# A Nanobody on an Acidic Face of a Halobacterial Output Domain-Containing Protein

The surface covered here centers on one exposed aromatic residue, the target's W15. Beside it lie the nonpolar L16, P17, V34 and L36, and around them a ring of acids: E12, D33, E37, E40 and D41. The target is a Halobacterial output domain-containing protein from Bacteria, possibly one domain of it.

Target sequence: MPFRIEADFPLESDWLPPDAFTQVYVSATEAIDVALEGVEDPAFQEVRVVDAETGVVVWRSTDEAD

The binder is a nanobody, numbered sequentially along the chain shown rather than by an antibody scheme.

Starting binder sequence: QVQLVESGGGLVQAGDSLRLSCAASGRTDGVLKDGWFRQALGKEREFVAVIVVSTGITYYTDSVKGRFTISRDNAKNTVYLQMNSLKPEDTAVYYCARRYLGPDGSLRRADRTTYWGQGTQVTVSS

Folding the sequences together gives this model.
Amino acid sequence: MPFRIEADFPLESDWLPPDAFTQVYVSATEAIDVALEGVEDPAFQEVRVVDAETGVVVWRSTDEAD
Amino acid sequence: QVQLVESGGGLVQAGDSLRLSCAASGRTDGVLKDGWFRQALGKEREFVAVIVVSTGITYYTDSVKGRFTISRDNAKNTVYLQMNSLKPEDTAVYYCARRYLGPDGSLRRADRTTYWGQGTQVTVSS
Repeated sequence: MPFRIEADFPLESDWLPPDAFTQVYVSATEAIDVALEGVEDPAFQEVRVVDAETGVVVWRSTDEAD
Repeated sequence: QVQLVESGGGLVQAGDSLRLSCAASGRTDGVLKDGWFRQALGKEREFVAVIVVSTGITYYTDSVKGRFTISRDNAKNTVYLQMNSLKPEDTAVYYCARRYLGPDGSLRRADRTTYWGQGTQVTVSS
């Protein structure tokens, strides 16, 4: 299933291509790695991985904080 | 202490191949990613290839996709960049880099430490 990355703030990293945060991924594990690379503090800044076909959030960075 | 030592650079002709090596020593636990970066004269350093240690997932800058391959040899604690079909635009100093988890496994960007090699020159003449 394709996965996309979602955040309410800009994601950025010098370690990834410019379009890494807007493309879809076939692996949730890959999408999570990319999402974590783009965020300053994942415990307090929510970045999400979402099933691109259903819109269901399959992972959130902040769920690990609580 | 972490030390990264690059080798394999040199002067080659367009269309040639080179293999860069990055031998790492020191801390081996907590490695998040290994990467190759390059800096051409008068330009800012750019990422070339990255490998995620735990998953083996790789990322490449667009200009090298299909020509360059990053890989690791865990037994030798060495990271490689295979560069095929080299072009004059690939001319740069190539640096390897290693990024670690922060204290207590922290993923916060401010807590993650990156170590850099001293670089190896690659020159591609036409």

Its K33, R99, R109 and R112 form salt bridges with the acids, while F37, F47, V50, A97 and T114 pack on W15. Y59 reaches the L16 and V34 patch. Structures and binding effects alike are computed, judged by how a structure prediction model scored each interface; nothing is measured, and whether any design binds is unknown. The starting design is the first baseline.

## Trial 1: Positions 34 and 59

Can you please tell me, is the variant with D to E at position 34 and Y to V at position 59 better, worse, or the same as the baseline for binding the target?

Worse, by prediction, so the baseline stays. The binder's D34, in CDR1, makes only slight contact with the target's W15. Y59, in CDR2, packs on L16 and V34 and hydrogen-bonds to D33. The model places neither new side chain reliably. Valine offers less nonpolar surface than tyrosine, which may contribute, but the pair cannot be separated here.

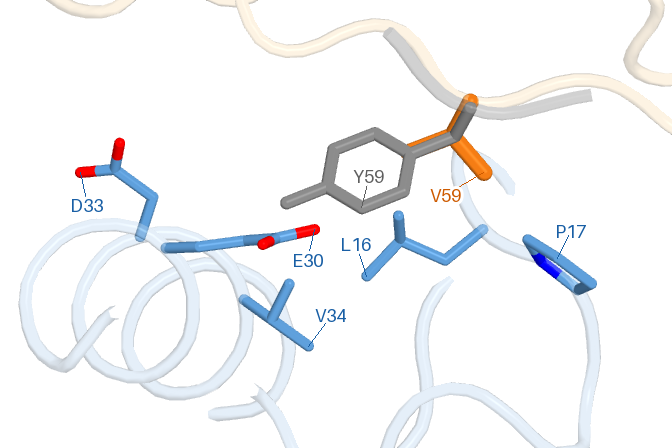
Y59V in close-up, with the old side chain in gray, the new one in orange and the target's L16, P17, E30, D33 and V34 in blue. In every panel, a dashed line is a polar contact in that particular model; only those that persist from model to model count as bonds in the text.

## Trial 2: Position 59

Please excuse the basic question, but what does Y to A at position 59 do to affinity for the target?

It is predicted to reduce it, and the baseline is unchanged. This replacement stands alone, so the loss belongs to position 59. Tyrosine's contacts with the target's L16, V34 and D33 have no dependable counterpart in the variant, whose pose is uncertain. The likely reason is size: alanine is too small to cover much of the nonpolar patch.

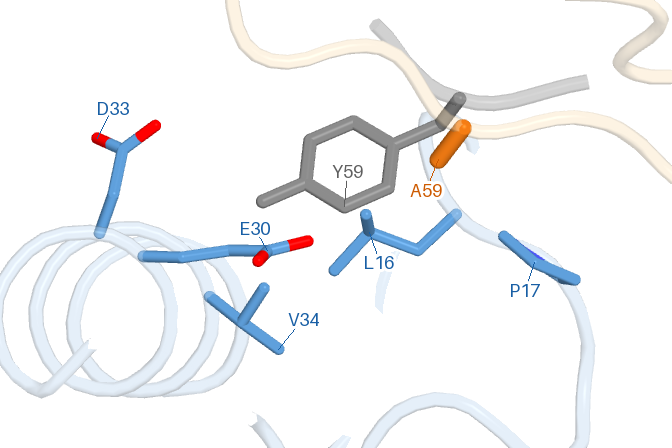
Y59A in close-up, with the target's L16, P17, E30, D33 and V34.

## Trial 3: Positions 33 and 35

Is the variant with K to R at position 33 and G to I at position 35 a stronger binder than the baseline?

No, it is predicted to be weaker, and the baseline holds. Both positions are in CDR1. The binder's K33 packs on the target's W15 and forms salt bridges with D33 and E37; G35 lies lightly against W15. Arginine keeps lysine's positive charge, so lost charge is an unlikely cause. Isoleucine adds bulk where glycine has no side chain, a possible problem, though the model gives no trustworthy pose and the pair is not separated.

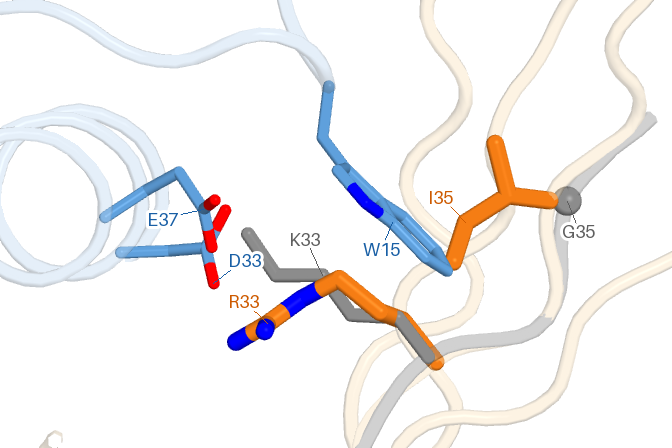
K33R and G35I in close-up, the variant laid onto the earlier design's pose, with the target's W15, D33 and E37.

## Trial 4: Position 35

Would G to P at position 35 be considered an affinity-maturing change?

No, it is predicted to erode affinity, and by a large margin. The baseline stays. Glycine makes only a light contact with the target's W15, so little direct contact is at stake. Proline is bulkier and more rigid, and probably does not suit this stretch of CDR1. The variant's placement is too uncertain to show what happens to the contact.

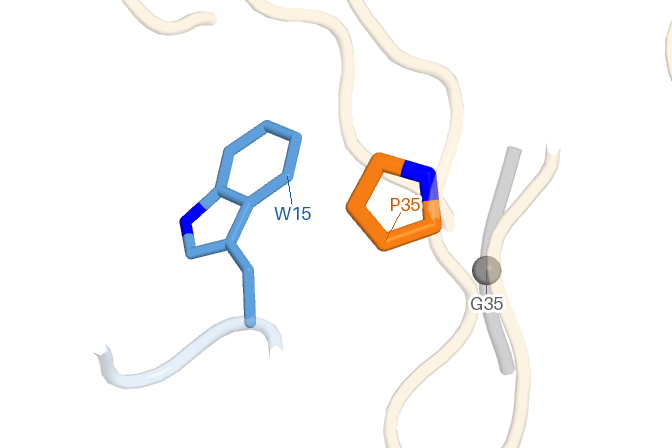
G35P in close-up, with the target's W15.

## Trial 5: Positions 57 and 107

Can you please tell me, is the variant with I to L at position 57 and L to R at position 107 better, worse, or the same as the baseline for binding the target?

About the same, by prediction, so neither replacement is carried forward. In CDR2, I57 packs on the target's E30, and L57 packs on both T29 and E30. In CDR3, position 107 packs on L36 before and after. The contacts are largely preserved, which fits a level result, though two small opposing effects could also cancel.

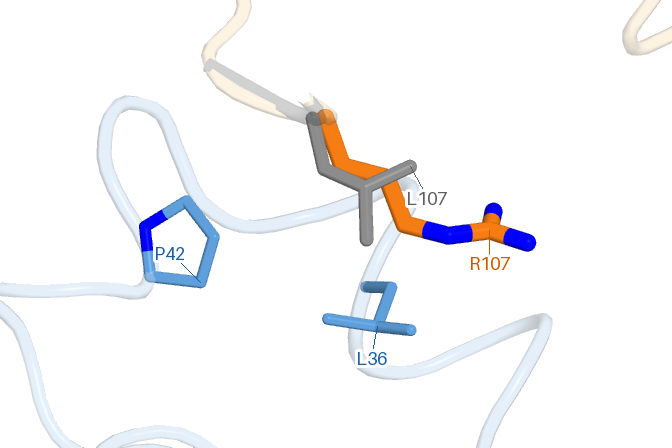
L107R in close-up, with the target's L36 and P42.

## Trial 6: Positions 59 and 114

Please excuse the basic question, but what does the pair Y to F at position 59 and T to N at position 114 do to affinity for the target?

It is predicted to raise it, by a large margin, and both replacements join the baseline. The binder's F59 gives up the hydrogen bond to the target's D33 but packs on L16, P17, A20, Y25 and V34, a wider patch than Y59 covers. N114, in CDR3, packs on W15 as T114 does. Nearby, K33 now packs on E37, T55 on E30 and I57 on Y25. A fully nonpolar ring plausibly suits this patch better than one with a hydroxyl, but this trial alone cannot divide the credit.

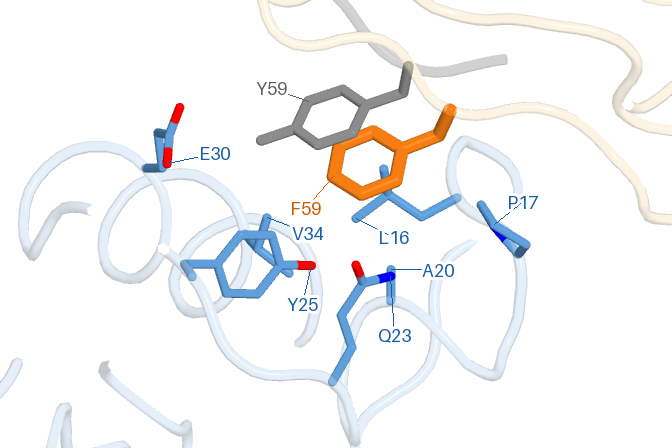
Y59F in close-up, with the target's L16, P17, A20, Q23, Y25, E30 and V34.

## Trial 7: Position 59

Is the variant with F to L at position 59 a stronger binder than the baseline?

No, it is predicted to be weaker, so F59 stays. Phenylalanine's broad packing shrinks to the target's P17 alone. The binder's T55 gains a hydrogen bond to D33, which evidently does not make up the difference. Leucine is nonpolar too, so the shortfall here probably reflects its smaller, non-aromatic side chain.

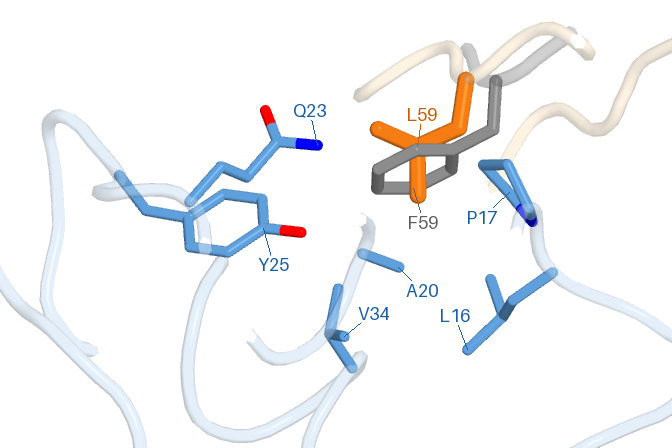
F59L in close-up, with the target's L16, P17, A20, Q23, Y25 and V34.

## Trial 8: Positions 57 and 107

Would the pair I to L at position 57 and L to Y at position 107 be considered an affinity-maturing change?

Yes, it is predicted to mature affinity, and both replacements enter the baseline. Position 57 packs on the target's Y25 and E30 before and after, and position 107 keeps its packing on L36. The listed contacts therefore do not explain the gain. Tyrosine's larger aromatic surface against L36 is one possible source, but the two replacements arrive together and share the credit.

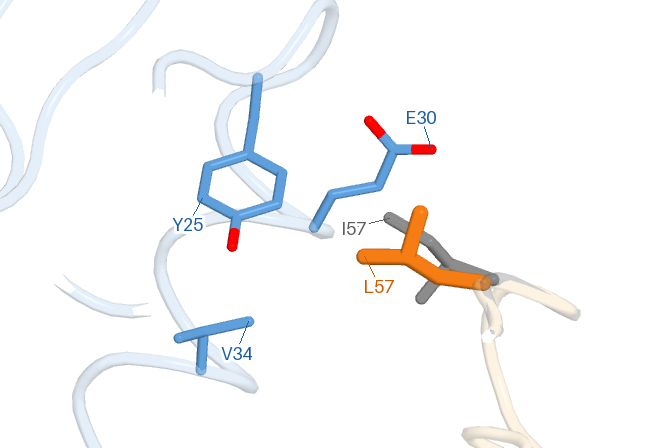
I57L in close-up, with the target's Y25, E30 and V34.

## Trial 9: Position 59

Can you please tell me, is the variant with F to Y at position 59 better, worse, or the same as the baseline for binding the target?

Much worse, by prediction, and the baseline keeps F59. Tyrosine packs on the target's L16, E30 and V34 and regains a hydrogen bond to D33, but packing on P17, A20 and Y25 disappears. The binder also loses K33's packing on E37, T55's on E30 and L57's on Y25. The added hydroxyl is probably a poor match for the nonpolar patch, and the hydrogen bond does not repay it.

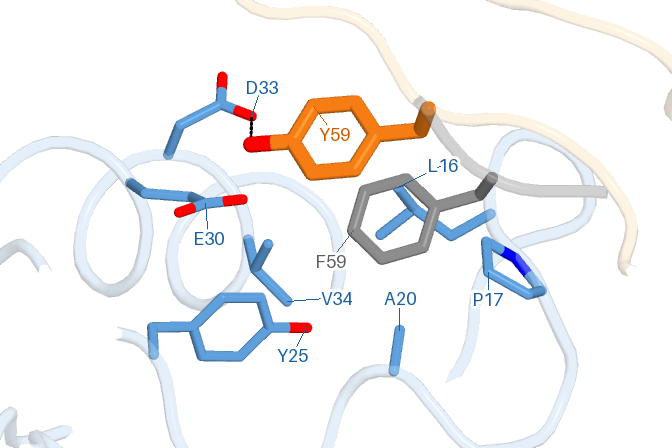
F59Y in close-up, with the target's L16, P17, A20, Y25, E30, D33 and V34.

## Trial 10: Position 112

Please excuse the basic question, but what does R to Y at position 112 do to affinity for the target?

It is predicted to raise it, and Y112 joins the baseline. The binder's R112, in CDR3, forms a salt bridge with the target's E37; Y112 only grazes L36 and E37. V50 also stops packing on W15, and R99 on E37, while R109 gains a salt bridge with E12. The direct contacts look poorer, so they do not account for the gain. The new R109 pairing may help, since it joins opposite charges.

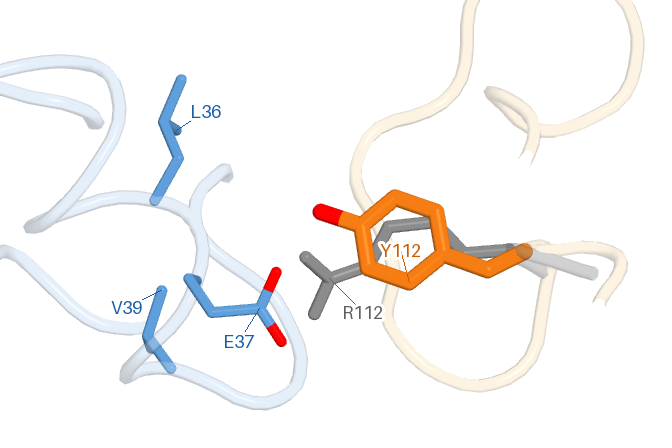
R112Y in close-up, with the target's L36, E37 and V39.

## Trial 11: Position 114

Is the variant with N to F at position 114 a stronger binder than the baseline?

No, it is predicted to be weaker, and N114 remains. Both side chains pack on the target's W15, so an aromatic partner for that tryptophan brings no predicted benefit. Elsewhere, the binder's R109 loses its salt bridge with E12. Phenylalanine's extra bulk may disturb the surrounding loop, though the contacts do not prove it.

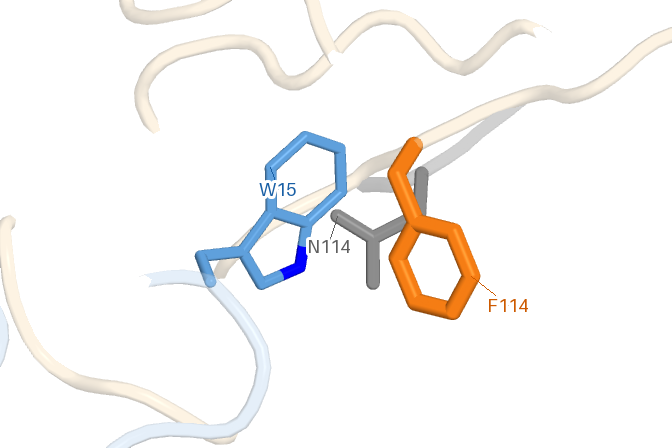
N114F in close-up, with the target's W15.

## Trial 12: Positions 35 and 98

Would the pair G to I at position 35 and R to Y at position 98 be considered an affinity-maturing change?

No, it is predicted to erode affinity severely, and the baseline stands. The binder's I35 now packs on the target's W15, where G35 touches it lightly; position 98, in CDR3, stays a marginal contact. Meanwhile K33 stops packing on W15 and R109 loses its salt bridge with E12. The added bulk at 35 may displace better contacts, but the pair is not separated.

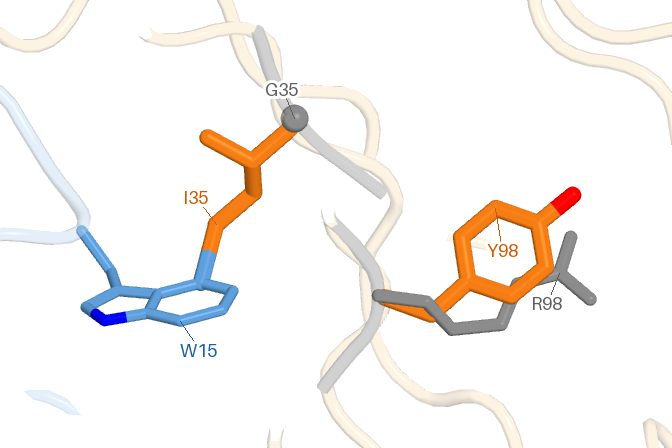
G35I and R98Y in close-up, with the target's W15.

## Trial 13: Position 112

Can you please tell me, is the variant with Y to G at position 112 better, worse, or the same as the baseline for binding the target?

Much worse, by prediction, so Y112 stays. Its contacts with the target's L36 and E37 are slight, and G112 has none that persist. The binder's V50 regains packing on W15, but R109 loses its salt bridge with E12. Since glycine has no side chain, the loss suggests that tyrosine's bulk matters here beyond its few direct contacts.

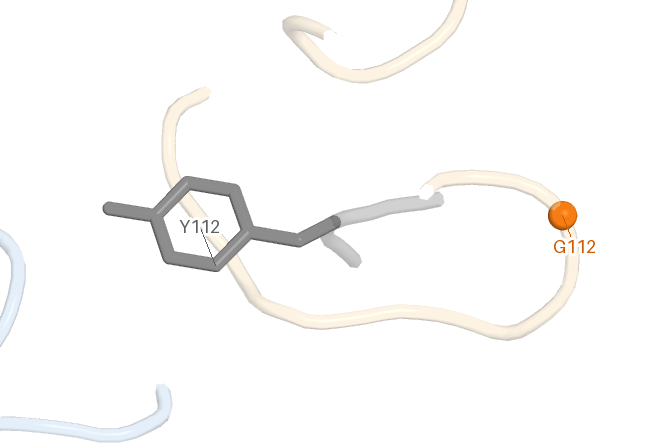
Y112G in close-up, the old binder laid onto the new pose, with no target residue close enough to be drawn.

## Trial 14: Positions 98 and 108

Please excuse the basic question, but what does the pair R to K at position 98 and R to V at position 108 do to affinity for the target?

It is predicted to reduce it, and neither replacement is kept. Position 98 is a marginal neighbor of the target's W15 either way. The binder's R108, in CDR3, packs on D41, whereas V108 only skims E40, D41 and P42. N114 also loses its packing on W15. Valine has no positive charge to offer this acidic edge, a likely factor, though the pair is tested only together.

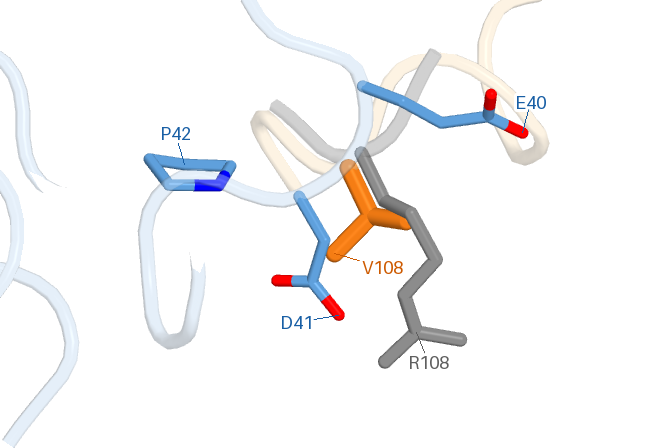
R108V in close-up, with the target's E40, D41 and P42.

## Trial 15: Position 59

Is the variant with F to L at position 59, now tried on the newer baseline, a stronger binder?

No, it is predicted to be roughly equivalent, so F59 is retained. As in trial 7, leucine packs only on the target's P17, and here the binder's K33 also stops packing on E37. The contacts do not explain why this costs so little. The baseline now carries L57, Y107 and Y112, and one or more of these may make position 59 more tolerant of a smaller nonpolar side chain.

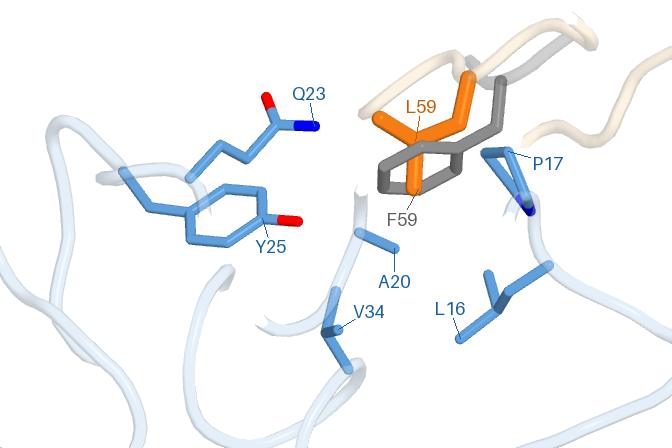
F59L in close-up, with the target's L16, P17, A20, Q23, Y25 and V34.

## Trial 16: Position 59

Would F to Y at position 59, on this same baseline, be considered an affinity-maturing change?

No, it is predicted to erode affinity by a large margin, and F59 stays. Tyrosine packs on the target's L16, E30 and V34, and its side chain hydrogen-bonds to the backbone of E30. The binder's K33 loses its salt bridge with D33 and its packing on E37, and T55 its packing on E30. Again a hydrogen bond fails to offset the change, consistent with a polar group being unwelcome in a nonpolar patch.

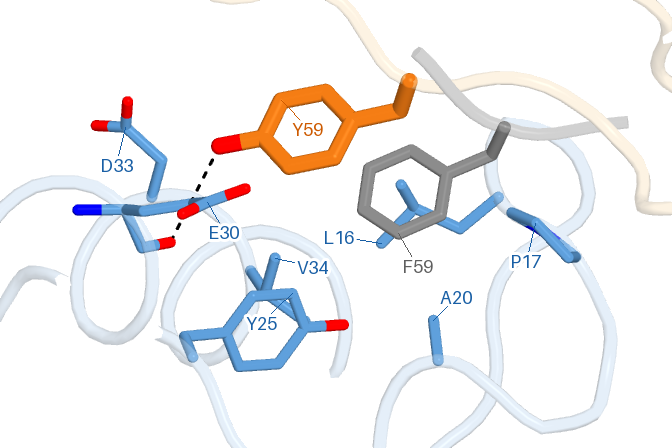
F59Y in close-up, with the target's L16, P17, A20, Y25, E30, D33 and V34.

## Trial 17: Position 108

Can you please tell me, is the variant with R to K at position 108 better, worse, or the same as the baseline for binding the target?

About the same, by prediction, and the baseline keeps R108. Both side chains pack on the target's D41. Lysine and arginine are both long and positively charged, which probably explains why they are interchangeable beside this acid.

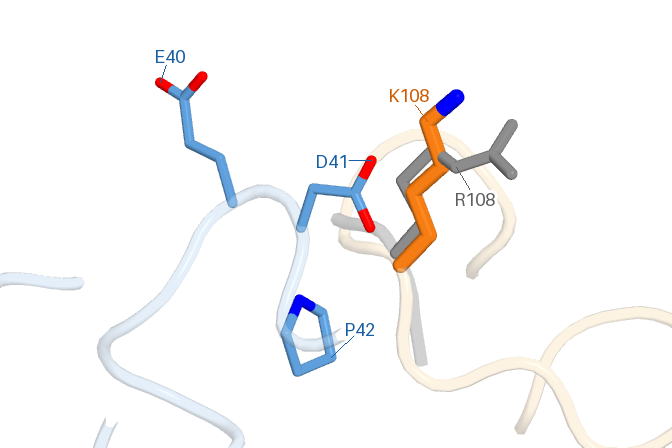
R108K in close-up, with the target's E40, D41 and P42.

## Trial 18: Positions 59 and 114

Please excuse the basic question, but what does the pair F to Y at position 59 and N to T at position 114 do to affinity for the target?

It is predicted to reduce it greatly, and the baseline is unchanged. Y59 packs only on the target's L16 and V34, and T114 merely brushes W15. The binder's V50 gains packing on W15 and T55 a hydrogen bond to D33, but K33 loses its salt bridge with D33 and its packing on E37, and T55 its packing on E30. Tyrosine's polarity is a likely cause, given trial 16; what threonine adds remains unclear.

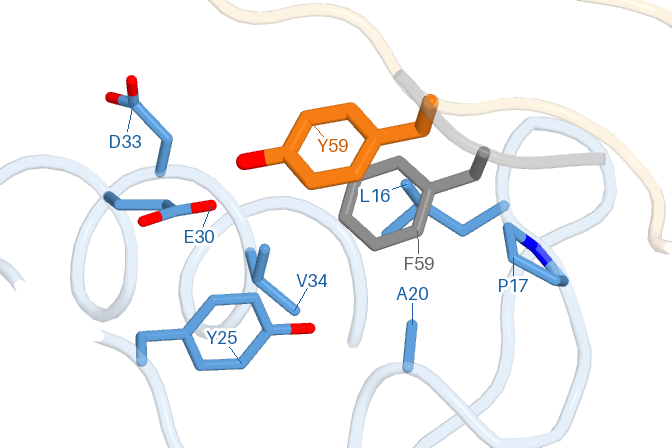
F59Y in close-up, with the target's L16, P17, A20, Y25, E30, D33 and V34.

## Trial 19: Positions 99 and 112

Is the variant with R to K at position 99 and Y to W at position 112 a stronger binder than the baseline?

No, it is predicted to be weaker, and neither replacement is adopted. The binder's K99 keeps R99's packing on the target's W15 and its salt bridge with E37. W112 packs on E37 more firmly than Y112 does, and V50 regains W15, yet R109 loses its salt bridge with E12. Tryptophan's greater bulk may be a poor fit, but the pair leaves this open.

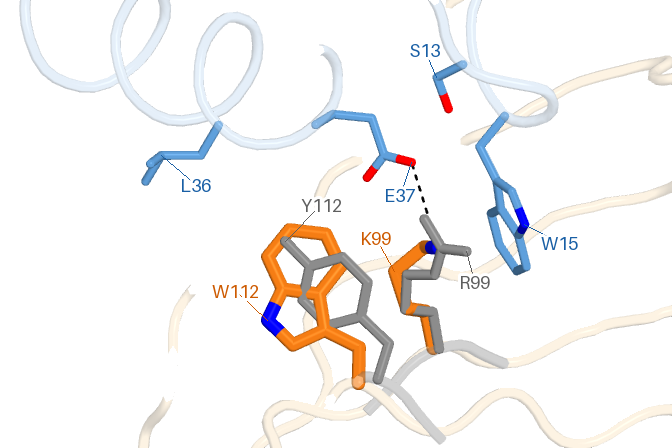
R99K and Y112W in close-up, with the target's S13, W15, L36 and E37.

## What This Target Wants From a Binder

The overall best is the baseline set in trial 10, which carries Y59F, T114N, I57L, L107Y and R112Y. It is predicted to bind far more strongly than the starting design.

Final binder sequence: QVQLVESGGGLVQAGDSLRLSCAASGRTDGVLKDGWFRQALGKEREFVAVIVVSTGLTFYTDSVKGRFTISRDNAKNTVYLQMNSLKPEDTAVYYCARRYLGPDGSYRRADYTNYWGQGTQVTVSS

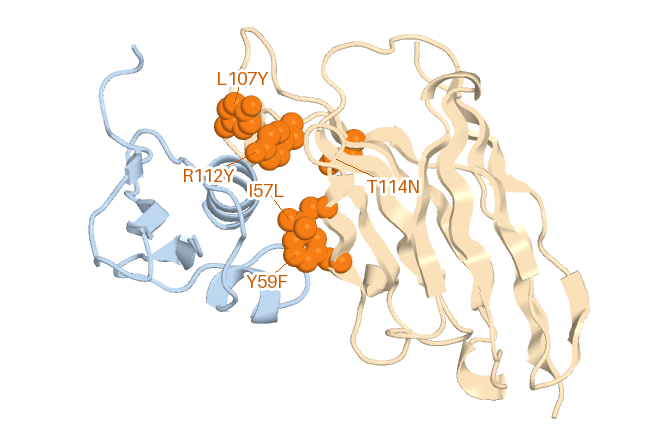
The whole final complex, with the target in pale blue, the binder in pale orange and the side chains that differ from the start as orange spheres.

The predictions most clearly favor a large, nonpolar side chain at position 59, facing the target's L16, P17, A20, Y25 and V34. Phenylalanine is the safest choice. Tyrosine is much weaker each time it replaces phenylalanine, despite the hydrogen bonds it sometimes gains. Leucine is weaker on one baseline and level on another, while alanine, and valine in a pair, fall short on the original.

Around W15 and its acids, the predictions favor keeping positive charge. K33 pairs with D33 and E37, R99 with E37, and R109 with E12 and E40. Four weaker variants lose the R109 pairing with E12, an association rather than a proven cause. At position 108, arginine and lysine are equivalent beside D41; valine is weaker, though tested only alongside R98K.

Position 112 favors tyrosine over arginine and strongly over glycine, so an extra salt bridge is not always the better choice. Tryptophan there is tested only alongside R99K. Position 35 is best left as glycine: proline is much weaker, and isoleucine appears only in weaker pairs. At 114, asparagine is preferred to phenylalanine, but its advantage over threonine is never isolated. L57 and Y107 help as a pair, with their shares unknown.

One untested spot remains: the binder's D62 sits close to the target's D19, like charge near like, while K65 pairs with that same acid.